Reworking a nanobody, change by change, against a bacterial acylphosphatase

The target is an acylphosphatase from Gammaproteobacteria, one of a family of small enzymes that cut acyl phosphates. The binder is a nanobody, a single antibody domain that makes most of its contacts through three loops: CDR1, CDR2 and CDR3. Nothing here was measured: the structures were predicted, and the verdicts on binding were computed from how the interfaces looked in them. Whether any of these designs binds in reality is unknown.

Target sequence: MNEQGPICYTGTVSGKVQGVFFRAEARENARRLGLTGWARNLRDGRVEFMVCGDRDPVETFVSWLHQGTPLSKVDEVRLTSAPYKQFSGFEILKDHD
Starting nanobody: QVQLVESGGGLVQAGGSLRLSCAASGRTDSILTVGWFRQAPGKEREIVGAIDTLYDRTYYADSVRGRVTISRDYAQNTVYLQMNSLKPEDTAVYYCAAAITYTSKIKTSESEYDYWGQGTQVTVSS

The predicted pose of the binder on its target:
Amino acid sequence: MNEQGPICYTGTVSGKVQGVFFRAEARENARRLGLTGWARNLRDGRVEFMVCGDRDPVETFVSWLHQGTPLSKVDEVRLTSAPYKQFSGFEILKDHD
Amino acid sequence: QVQLVESGGGLVQAGGSLRLSCAASGRTDSILTVGWFRQAPGKEREIVGAIDTLYDRTYYADSVRGRVTISRDYAQNTVYLQMNSLKPEDTAVYYCAAAITYTSKIKTSESEYDYWGQGTQVTVSS
Repeated sequence: MNEQGPICYTGTVSGKVQGVFFRAEARENARRLGLTGWARNLRDGRVEFMVCGDRDPVETFVSWLHQGTPLSKVDEVRLTSAPYKQFSGFEILKDHD
Repeated sequence: QVQLVESGGGLVQAGGSLRLSCAASGRTDSILTVGWFRQAPGKEREIVGAIDTLYDRTYYADSVRGRVTISRDYAQNTVYLQMNSLKPEDTAVYYCAAAITYTSKIKTSESEYDYWGQGTQVTVSS
């Protein structure tokens, strides 16, 4: 039937997504949805993320990624499944170089 | 580690209908996009349409828009291509393909797909 248990997705968001509060809003949405993981800026201008939790909340979070913040312009959301990981919360990580 | 098998092809008269099936097996939980492609003799393989498994959003190429519908049977890991009002120009080998990635812009290039079926022949006679 439907997949049971928590899932994880990892991916990137491209567009005007750095310097527009995108990661802070992502964290706020994730925490409100009871999701864990992280977000960080990549040198090429994208935001990279991992998000873990129950399927429906994760799908809601991904739907928000398509919208972004008022100051952002999201061009693409790209993601794939990742092995489930335990995180204590949703954190903003240092930029990946 | 995903296998795809197409079925439902055959000979049909112009104006008729066919439903193609794409049965997936193996790590089907990893599939996030399924596409239908076709290749007519002497032509390049082209997208017919696609569906994501996250939101069931669909895309249809202009050449078939309004005449085809892609749907899923989640319980049977099967994706269908319903084709109506078939024309001789629809004669081709039809392939299903699967990707383990989701992208907000639908995947229309064959290089974006990771697994492919063997194809099923559709022949539309006038």

Numbering simply runs along each chain as shown, not by an antibody scheme.

The site on the target combines a strand, Asp75 to Ser81, with one face of a helix that includes Glu59, Val62, Ser63 and His66. Tyr9 lies on a neighbouring strand. The surface is mixed: Val62, Val77 and Leu79 are greasy, Asp75 and Glu76 are acidic, and Arg78 is basic. In the starting model, the binder's CDR3 ran along the target's strand and shared backbone hydrogen bonds with it, while Leu32 in CDR1 and Leu54 and Tyr55 in CDR2 covered the greasy patches and the helix. Each design below is compared with the best one so far, called the reference.

The first design carried R57Y in CDR2 and S104Y in CDR3. Arg57 had no steady contact with the target. Ser104 sat against the target's Glu76 and hydrogen-bonded to Val77 through both its backbone and its side chain. The pair is predicted to weaken binding severely, so the reference stayed. The model gave no placement reliable enough to read new contacts from. Tyrosine may be too bulky where a small serine sat close to the strand, though R57Y could also have contributed.

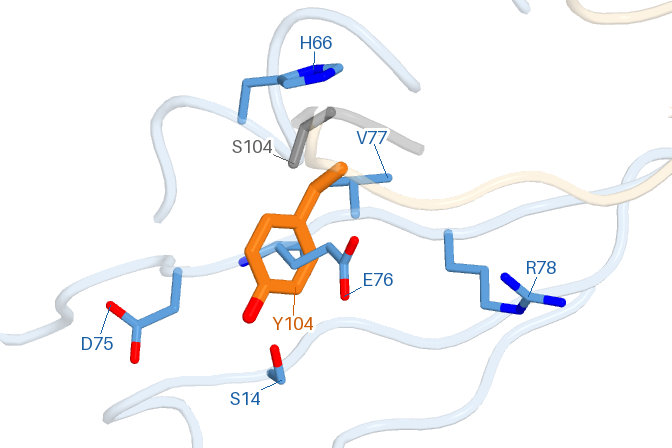
S104Y laid onto the earlier design's pose, with the target's Asp75, Glu76, Val77 and Arg78; old side chain gray, new one orange, target blue. Each close-up shows one of several predicted models, with close polar atoms joined by dashes; only those that persist from model to model count as bonds in the text.

The next design combined L32A in CDR1 with T103G in CDR3. Leu32 packed against the target's Leu79 and Thr80, and Thr103 against Arg78. This was a far poorer predicted binder, and neither change was kept. Again the pose was too uncertain to interpret. Both changes trimmed away side-chain bulk, which may have cost contact, but the two effects cannot be separated.

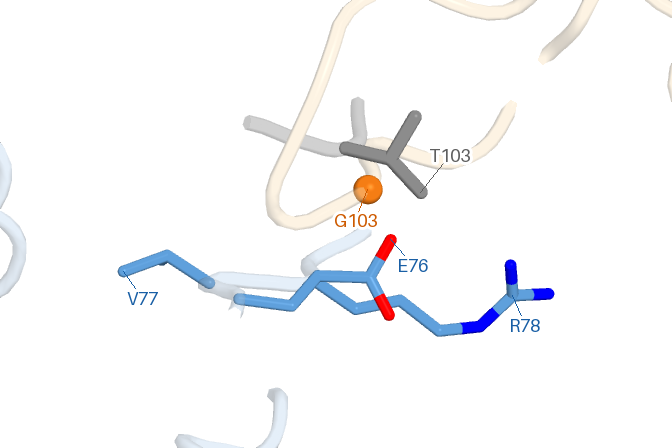
T103G laid onto the earlier design's pose, with the target's Glu76, Val77 and Arg78.

Then came T101V and T103S, both in CDR3. Thr101 made only light contact with the target's Arg78, Leu79 and Thr80, while Thr103 packed on Arg78. The design outperformed the reference in silico, and both changes were carried forward. Val101 kept the same light contacts, Ser103 hydrogen-bonded to the target's Glu76, and the binder's Glu112 formed a salt bridge with Arg78. These new polar links to charged target residues probably helped, though the share of each change is unknown.

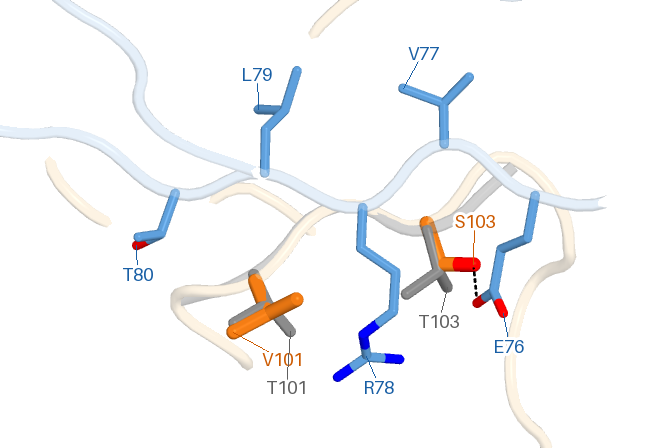
T103S and T101V, with the target's Glu76, Val77, Arg78, Leu79 and Thr80.

The following design made three changes: L32S, S104R and K105E. Leu32 still covered the target's Leu79 and Thr80, Ser104 held Val77 by its backbone and side chain, and Lys105 lightly touched Asp75 and Glu76. The predicted effect was strongly negative, and the reference was unchanged. No dependable pose emerged. One plausible problem is K105E, which puts a negative charge beside two acidic target residues, but the other two changes may share the blame.

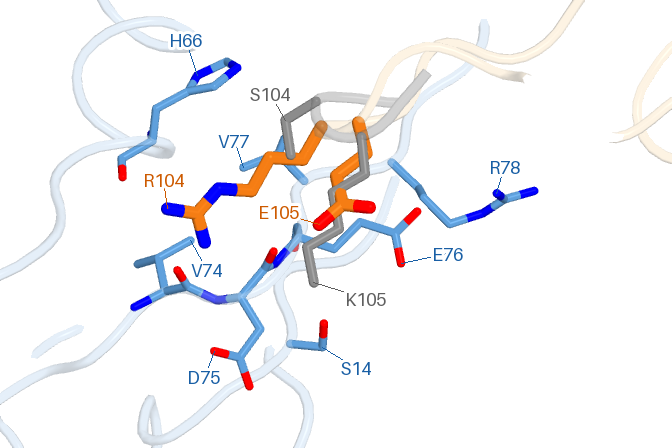
S104R and K105E laid onto the earlier design's pose, with the target's Val74, Asp75, Glu76 and Val77.

L32I, R57F and Y102K were tried together next. Leu32 had its usual packing, and Arg57 only grazed the target's His66. Tyr102 did much more: it hydrogen-bonded to His66, packed on His66 and Leu79, and paired backbone to backbone with Leu79. The trio is predicted to weaken binding by a wide margin, and it was dropped. The contacts could not be read with confidence. Lysine has no aromatic ring to replace tyrosine's, which may be part of the reason.

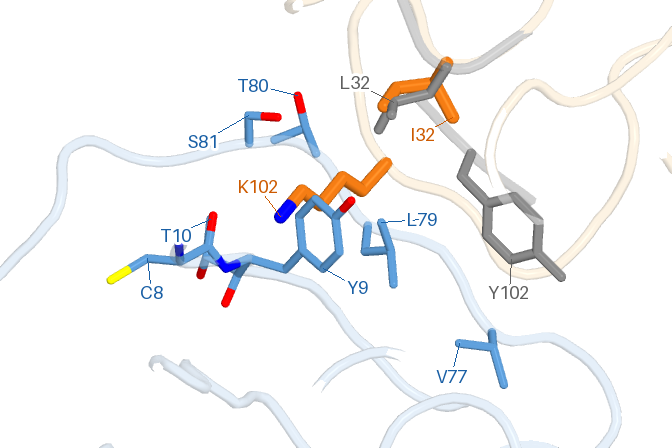
Y102K and L32I laid onto the earlier design's pose, with the target's Tyr9, Val77, Leu79 and Thr80.

Another design paired K105H with K107Y. Lys105 lightly touched the target's Asp75 and Glu76. Lys107 had a salt bridge with Glu76 but also sat near the like charge of Arg78. Predicted binding was essentially level with the reference, which was retained. His105 hydrogen-bonded to the backbone of Asp75 and packed on Glu76, Tyr107 hydrogen-bonded to and packed on Arg78, and the binder's Val101 also settled on Arg78. These gains perhaps offset the lost salt bridge.

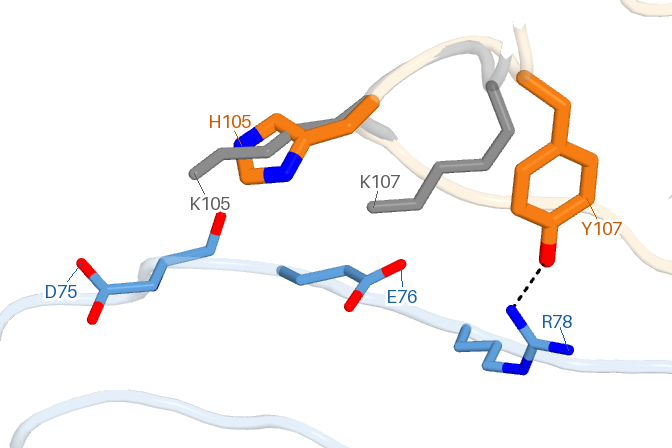
K107Y and K105H, with the target's Asp75, Glu76 and Arg78.

L54F and K105E followed. Leu54 packed on the target's Tyr9, and Lys105 made its light contacts with Asp75 and Glu76. In silico, this design underperformed the reference heavily and was set aside. With no trustworthy pose, the cause is open. K105E again brought negative charge towards acidic residues, which may have hurt, and the effect of L54F alone is unknown.

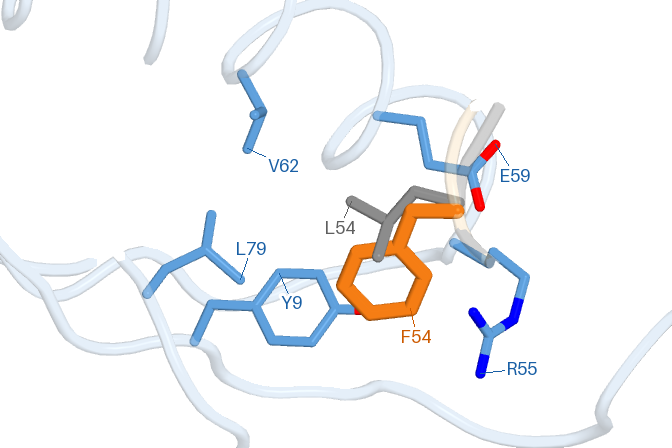
L54F laid onto the earlier design's pose, with the target's Tyr9, Glu59, Val62 and Leu79.

Three CDR3 positions became threonine in the next design: I100T, V101T and S103T. Ile100 gave a backbone hydrogen bond to the target's Thr80, Val101 touched the strand lightly, and Ser103 hydrogen-bonded to Glu76. The result was a poorer predicted binder, so the reference held. Thr100 kept the backbone bond and Thr101 the light contacts, but Thr103 packed on Arg78 instead of bonding to Glu76. Glu112 lost its salt bridge with Arg78, while Asp29 gained contact with the target's Glu3 and Ser104 with Glu76. Losing two polar links likely outweighed those small gains.

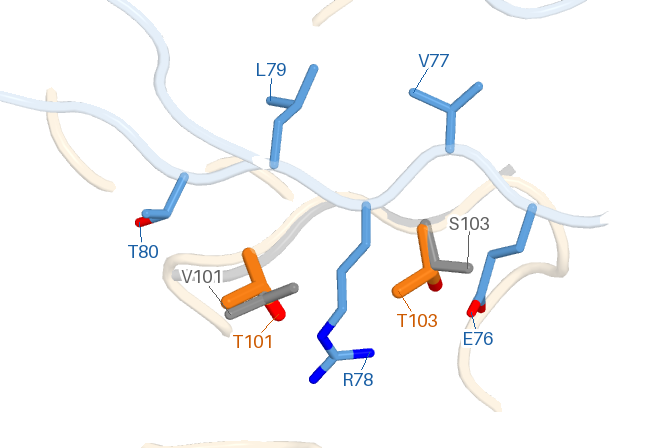
S103T and V101T, with the target's Glu76, Val77, Arg78, Leu79 and Thr80.

L32E, Y102F and K105N were then combined. Leu32 packed on the target's Leu79 and Thr80, Tyr102 held His66 and Leu79, and Lys105 brushed Asp75 and Glu76. Predicted binding fell sharply, and nothing was carried over. The pose was again unreliable. A charged glutamate is a poor match for greasy Leu79, which may explain some of the loss.

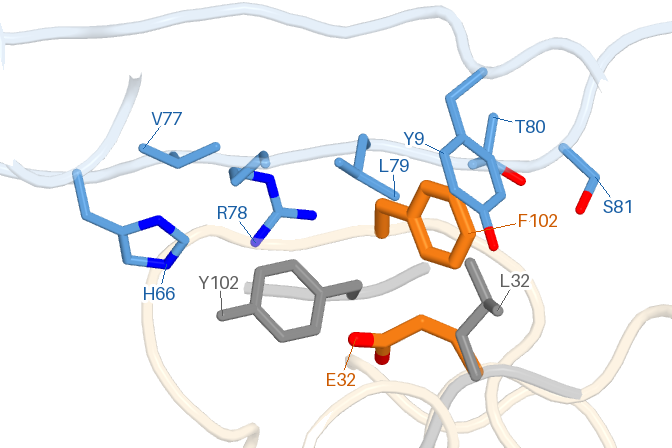
Y102F and L32E laid onto the earlier design's pose, with the target's Tyr9, His66, Leu79 and Thr80.

The next pair was Y102T with K107Y. Tyr102 had its full set of contacts with the target's His66 and Leu79, and Lys107 its salt bridge with Glu76 close to Arg78. The predicted effect was negative, and large, so the reference stood. Thr102 kept the backbone pairing and packing with Leu79 but lost His66. Tyr107 hydrogen-bonded to Arg78, and Ser30 gained a backbone bond to Ser81. Tyr55 moved to His66, giving up its bonds to the backbones of Glu59 and Ser63, and Leu32 lost Thr80. K107Y had cost little alongside K105H, so the missing aromatic ring at 102 is the likelier cause.

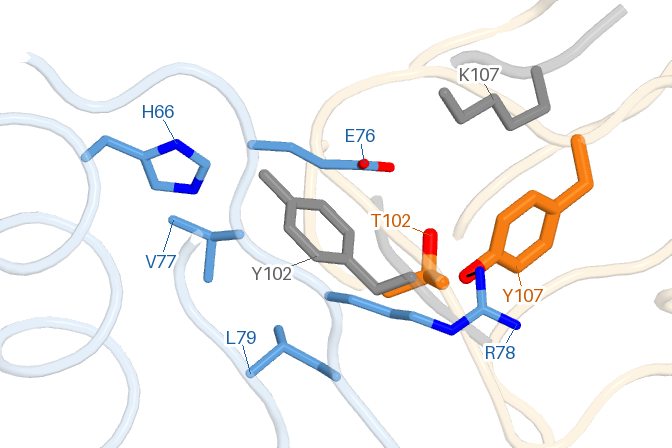
Y102T and K107Y, with the target's His66, Glu76, Val77, Arg78 and Leu79.

I100K and V101T came next. Ile100 bonded to the target's Thr80 through its backbone, and Val101 lightly touched Arg78, Leu79 and Thr80. The prediction barely moved, and the reference was kept. Lys100 preserved the backbone bond, and Thr101 still grazed Arg78 and Leu79. Since the link at position 100 comes from the backbone, its side chain may matter little.

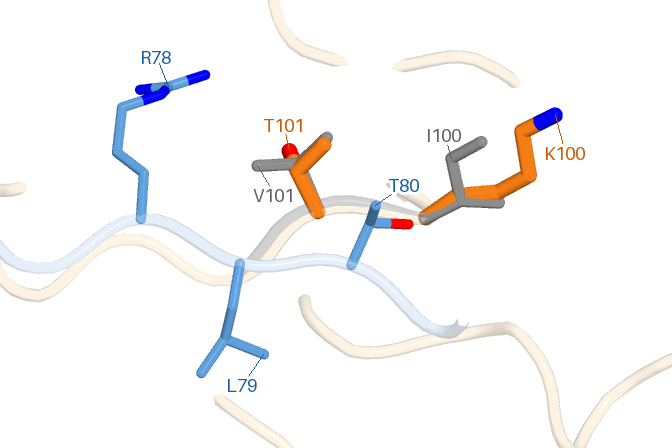
I100K and V101T, with the target's Arg78, Leu79 and Thr80.

Y55F in CDR2 was joined by S109K in CDR3. Tyr55's side chain hydrogen-bonded to the backbones of the target's Glu59 and Ser63, and its ring packed on Val62. Ser109 had no steady contact. This pair is predicted to strengthen binding, and it became part of the reference. Phe55 packed on Val62, Ser63 and His66, Leu54 gained Leu79, and Lys109 still touched nothing steadily. Broader packing by a nonpolar ring may have repaid the lost hydrogen bonds, although any part played by S109K is not visible.

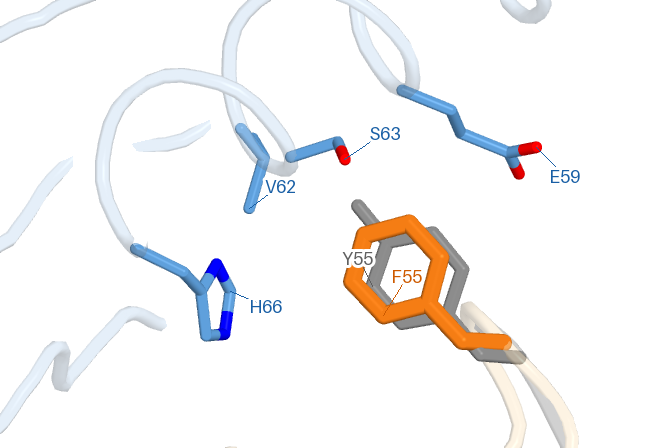
Y55F, with the target's Glu59, Val62, Ser63 and His66.

Y102F returned, this time with S104R. Tyr102 bonded to and packed on the target's His66 and Leu79, and Ser104 held Val77. The design was a much poorer predicted binder, and the reference remained. No clear pose was available. Phenylalanine keeps the ring but lacks the hydroxyl needed for tyrosine's side-chain hydrogen bond, one possible cause alongside the far larger arginine.

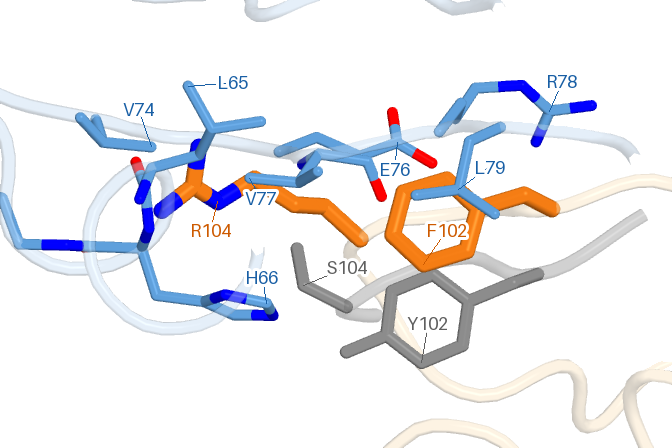
Y102F and S104R laid onto the earlier design's pose, with the target's His66, Glu76, Val77 and Leu79.

I106P, K107L and E110Q, all in CDR3, were made together. Ile106 and Glu110 had no steady contact with the target, and Lys107 now sat near the like charge of Arg78 without its earlier salt bridge. In silico, the trio outperformed the reference, and all three changes were adopted. Leu107 touched Arg78 only lightly, Val101 packed on it, and positions 106 and 110 stayed out of contact. Relief from charge repulsion may have helped, but the three effects cannot be told apart.

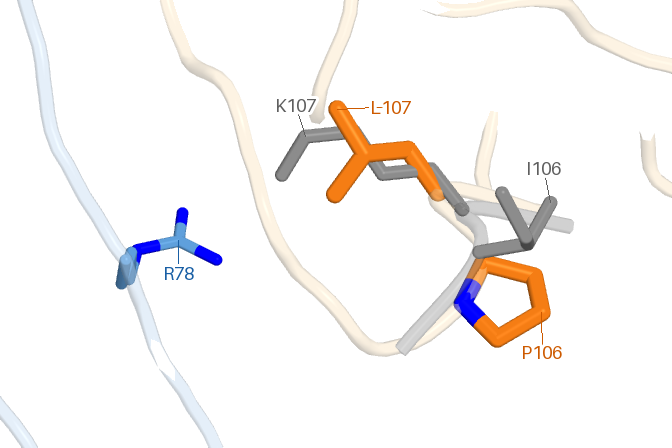
K107L and I106P, with the target's Arg78.

L54I and S104R formed the next design. Leu54 packed on the target's Tyr9 and Leu79, and Ser104 on Val77, with its two hydrogen bonds. Binding is predicted to be weaker, so neither change was kept. Ile54 packed on Glu59 and Val62 instead. Arg104 reached His66 and the backbone of Val74, with backbone bonds to Glu76 and Val77. Arg27 gained contacts with Gln4 and Gly5, and Asp29 with Tyr9, while Lys105 lost Glu76. The longer contact list does not explain the decline; losing Leu54's greasy packing is one candidate.

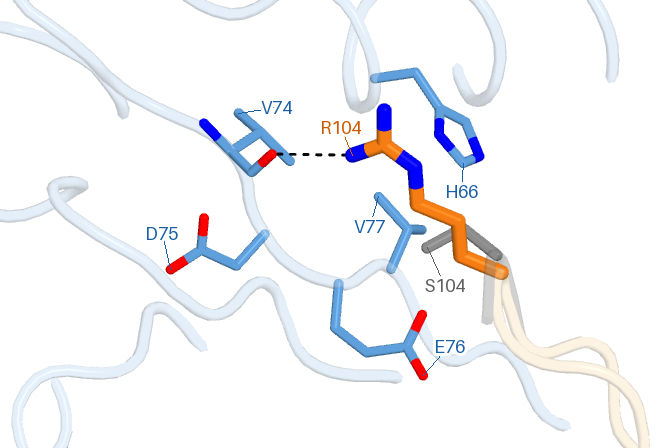
S104R, with the target's His66, Val74, Asp75, Glu76 and Val77.

F55I was tried with Y102R. Phe55 packed on the target's Val62, Ser63 and His66, and Tyr102 on His66 and Leu79. The design underperformed in silico by a large margin and was rejected. Ile55 had no steady contact. Arg102 kept Leu79 but lost His66, and Leu54 gained Glu59. Removing two aromatic rings from the area around His66 probably hurt.

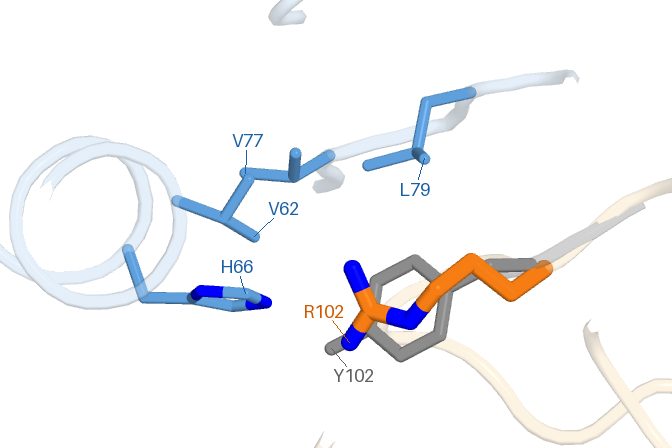
Y102R, with the target's Val62, His66, Val77 and Leu79.

Y102S and S103A came after that. Tyr102 had the same contacts as before, and Ser103 hydrogen-bonded to the target's Glu76. Predicted binding dropped steeply, leaving the reference in place. Ser102 kept only the backbone pairing with Leu79, and Ala103 packed on Arg78 without the bond to Glu76. Asp29 and Ser30 gained backbone bonds to Tyr9, Arg55 and Ser81, but Leu54 lost Tyr9 and Lys105 lost Glu76. Serine is probably too small to replace tyrosine's packing.

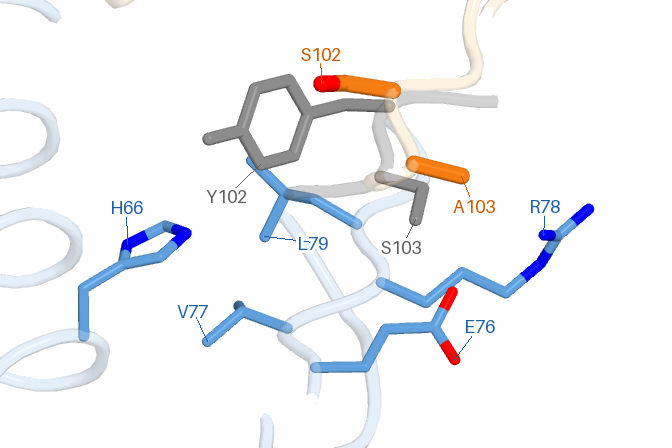
Y102S and S103A, with the target's His66, Glu76, Val77, Arg78 and Leu79.

L32I, V101Q and S104W were combined next. Leu32 packed on the target's Tyr9, Leu79 and Thr80, Val101 on Arg78 and Thr80, and Ser104 on Val77. This was a far poorer predicted binder, and the reference was untouched. Ile32 kept all three of its contacts, while Gln101 only grazed Leu79 and Thr80. Trp104 packed on His66 and kept the backbone pairing with Val77, but not the side-chain bond. Ser30, Leu54 and Ile100 gained contacts with Ser81, Glu59 and Thr80. Tryptophan's bulk in serine's place is a reasonable suspect.

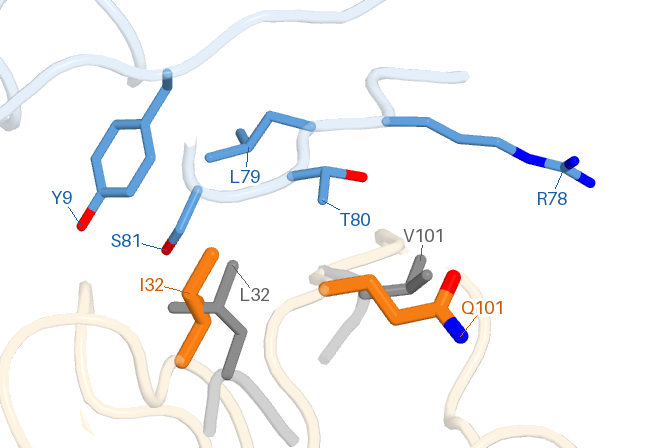
L32I and V101Q, with the target's Tyr9, Arg78, Leu79 and Thr80.

Another design carried L54D and K105R. Leu54 packed on the target's Tyr9 and Leu79, and Lys105 on Glu76. The pair is predicted to weaken binding greatly, and it was not adopted. Asp54 hydrogen-bonded to Tyr9 but sat near the like charge of Glu59. Arg105 kept Glu76 and added a bond to the backbone of Asp75. The likelier fault is therefore the acidic side chain at 54, in place of a greasy one.

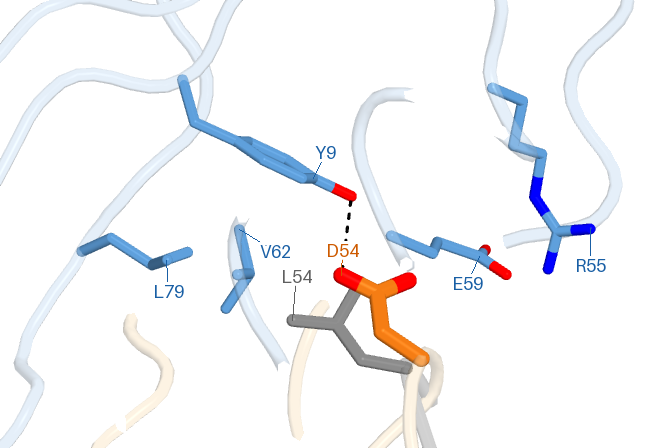
L54D, with the target's Tyr9, Glu59, Val62 and Leu79.

That was the last design, so the best is the reference that had adopted I106P, K107L and E110Q. It also carries T101V, T103S, Y55F and S109K, and is predicted to bind far better than the starting nanobody.

Final design: QVQLVESGGGLVQAGGSLRLSCAASGRTDSILTVGWFRQAPGKEREIVGAIDTLFDRTYYADSVRGRVTISRDYAQNTVYLQMNSLKPEDTAVYYCAAAIVYSSKPLTKQSEYDYWGQGTQVTVSS

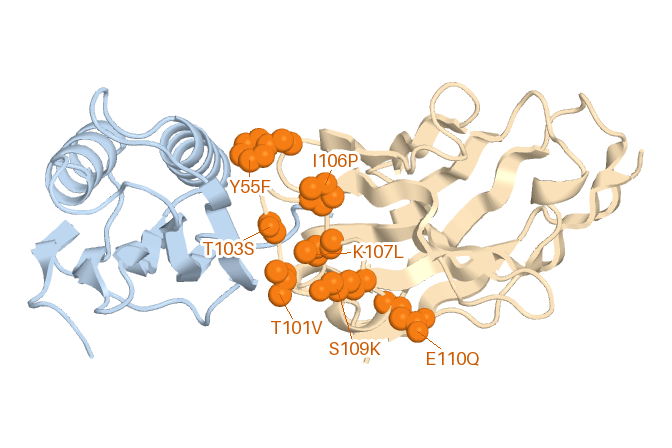
The whole final complex, target pale blue and binder pale orange, with side chains that differ from the start as orange spheres.

What does this target want from a binder? The predictions favor an aromatic anchor at 102, where tyrosine reaches both His66 and Leu79; phenylalanine, lysine, threonine, arginine and serine all appeared in much weaker designs, though never alone. They favor a small serine at 104, holding Val77 by backbone and side chain, since tyrosine, arginine and tryptophan all came with losses. Serine at 103 also looks useful for its bond to Glu76.

Leucine suits 32 and 54, against Tyr9 and Leu79, with some doubt: isoleucine at 32 kept its contacts and failed only in company. At 55, a phenylalanine ring against Val62 and His66 is favored. At 105, a basic side chain fits beside Asp75 and Glu76, and histidine was tolerated. Position 107 does not need its lysine, and the side chain at 100 seems flexible.

The things to avoid are acidic groups near Glu59, Asp75 or Glu76, bulk at 104, and the loss of the ring at 102. Most changes were tested in groups, so these are leanings, not proofs.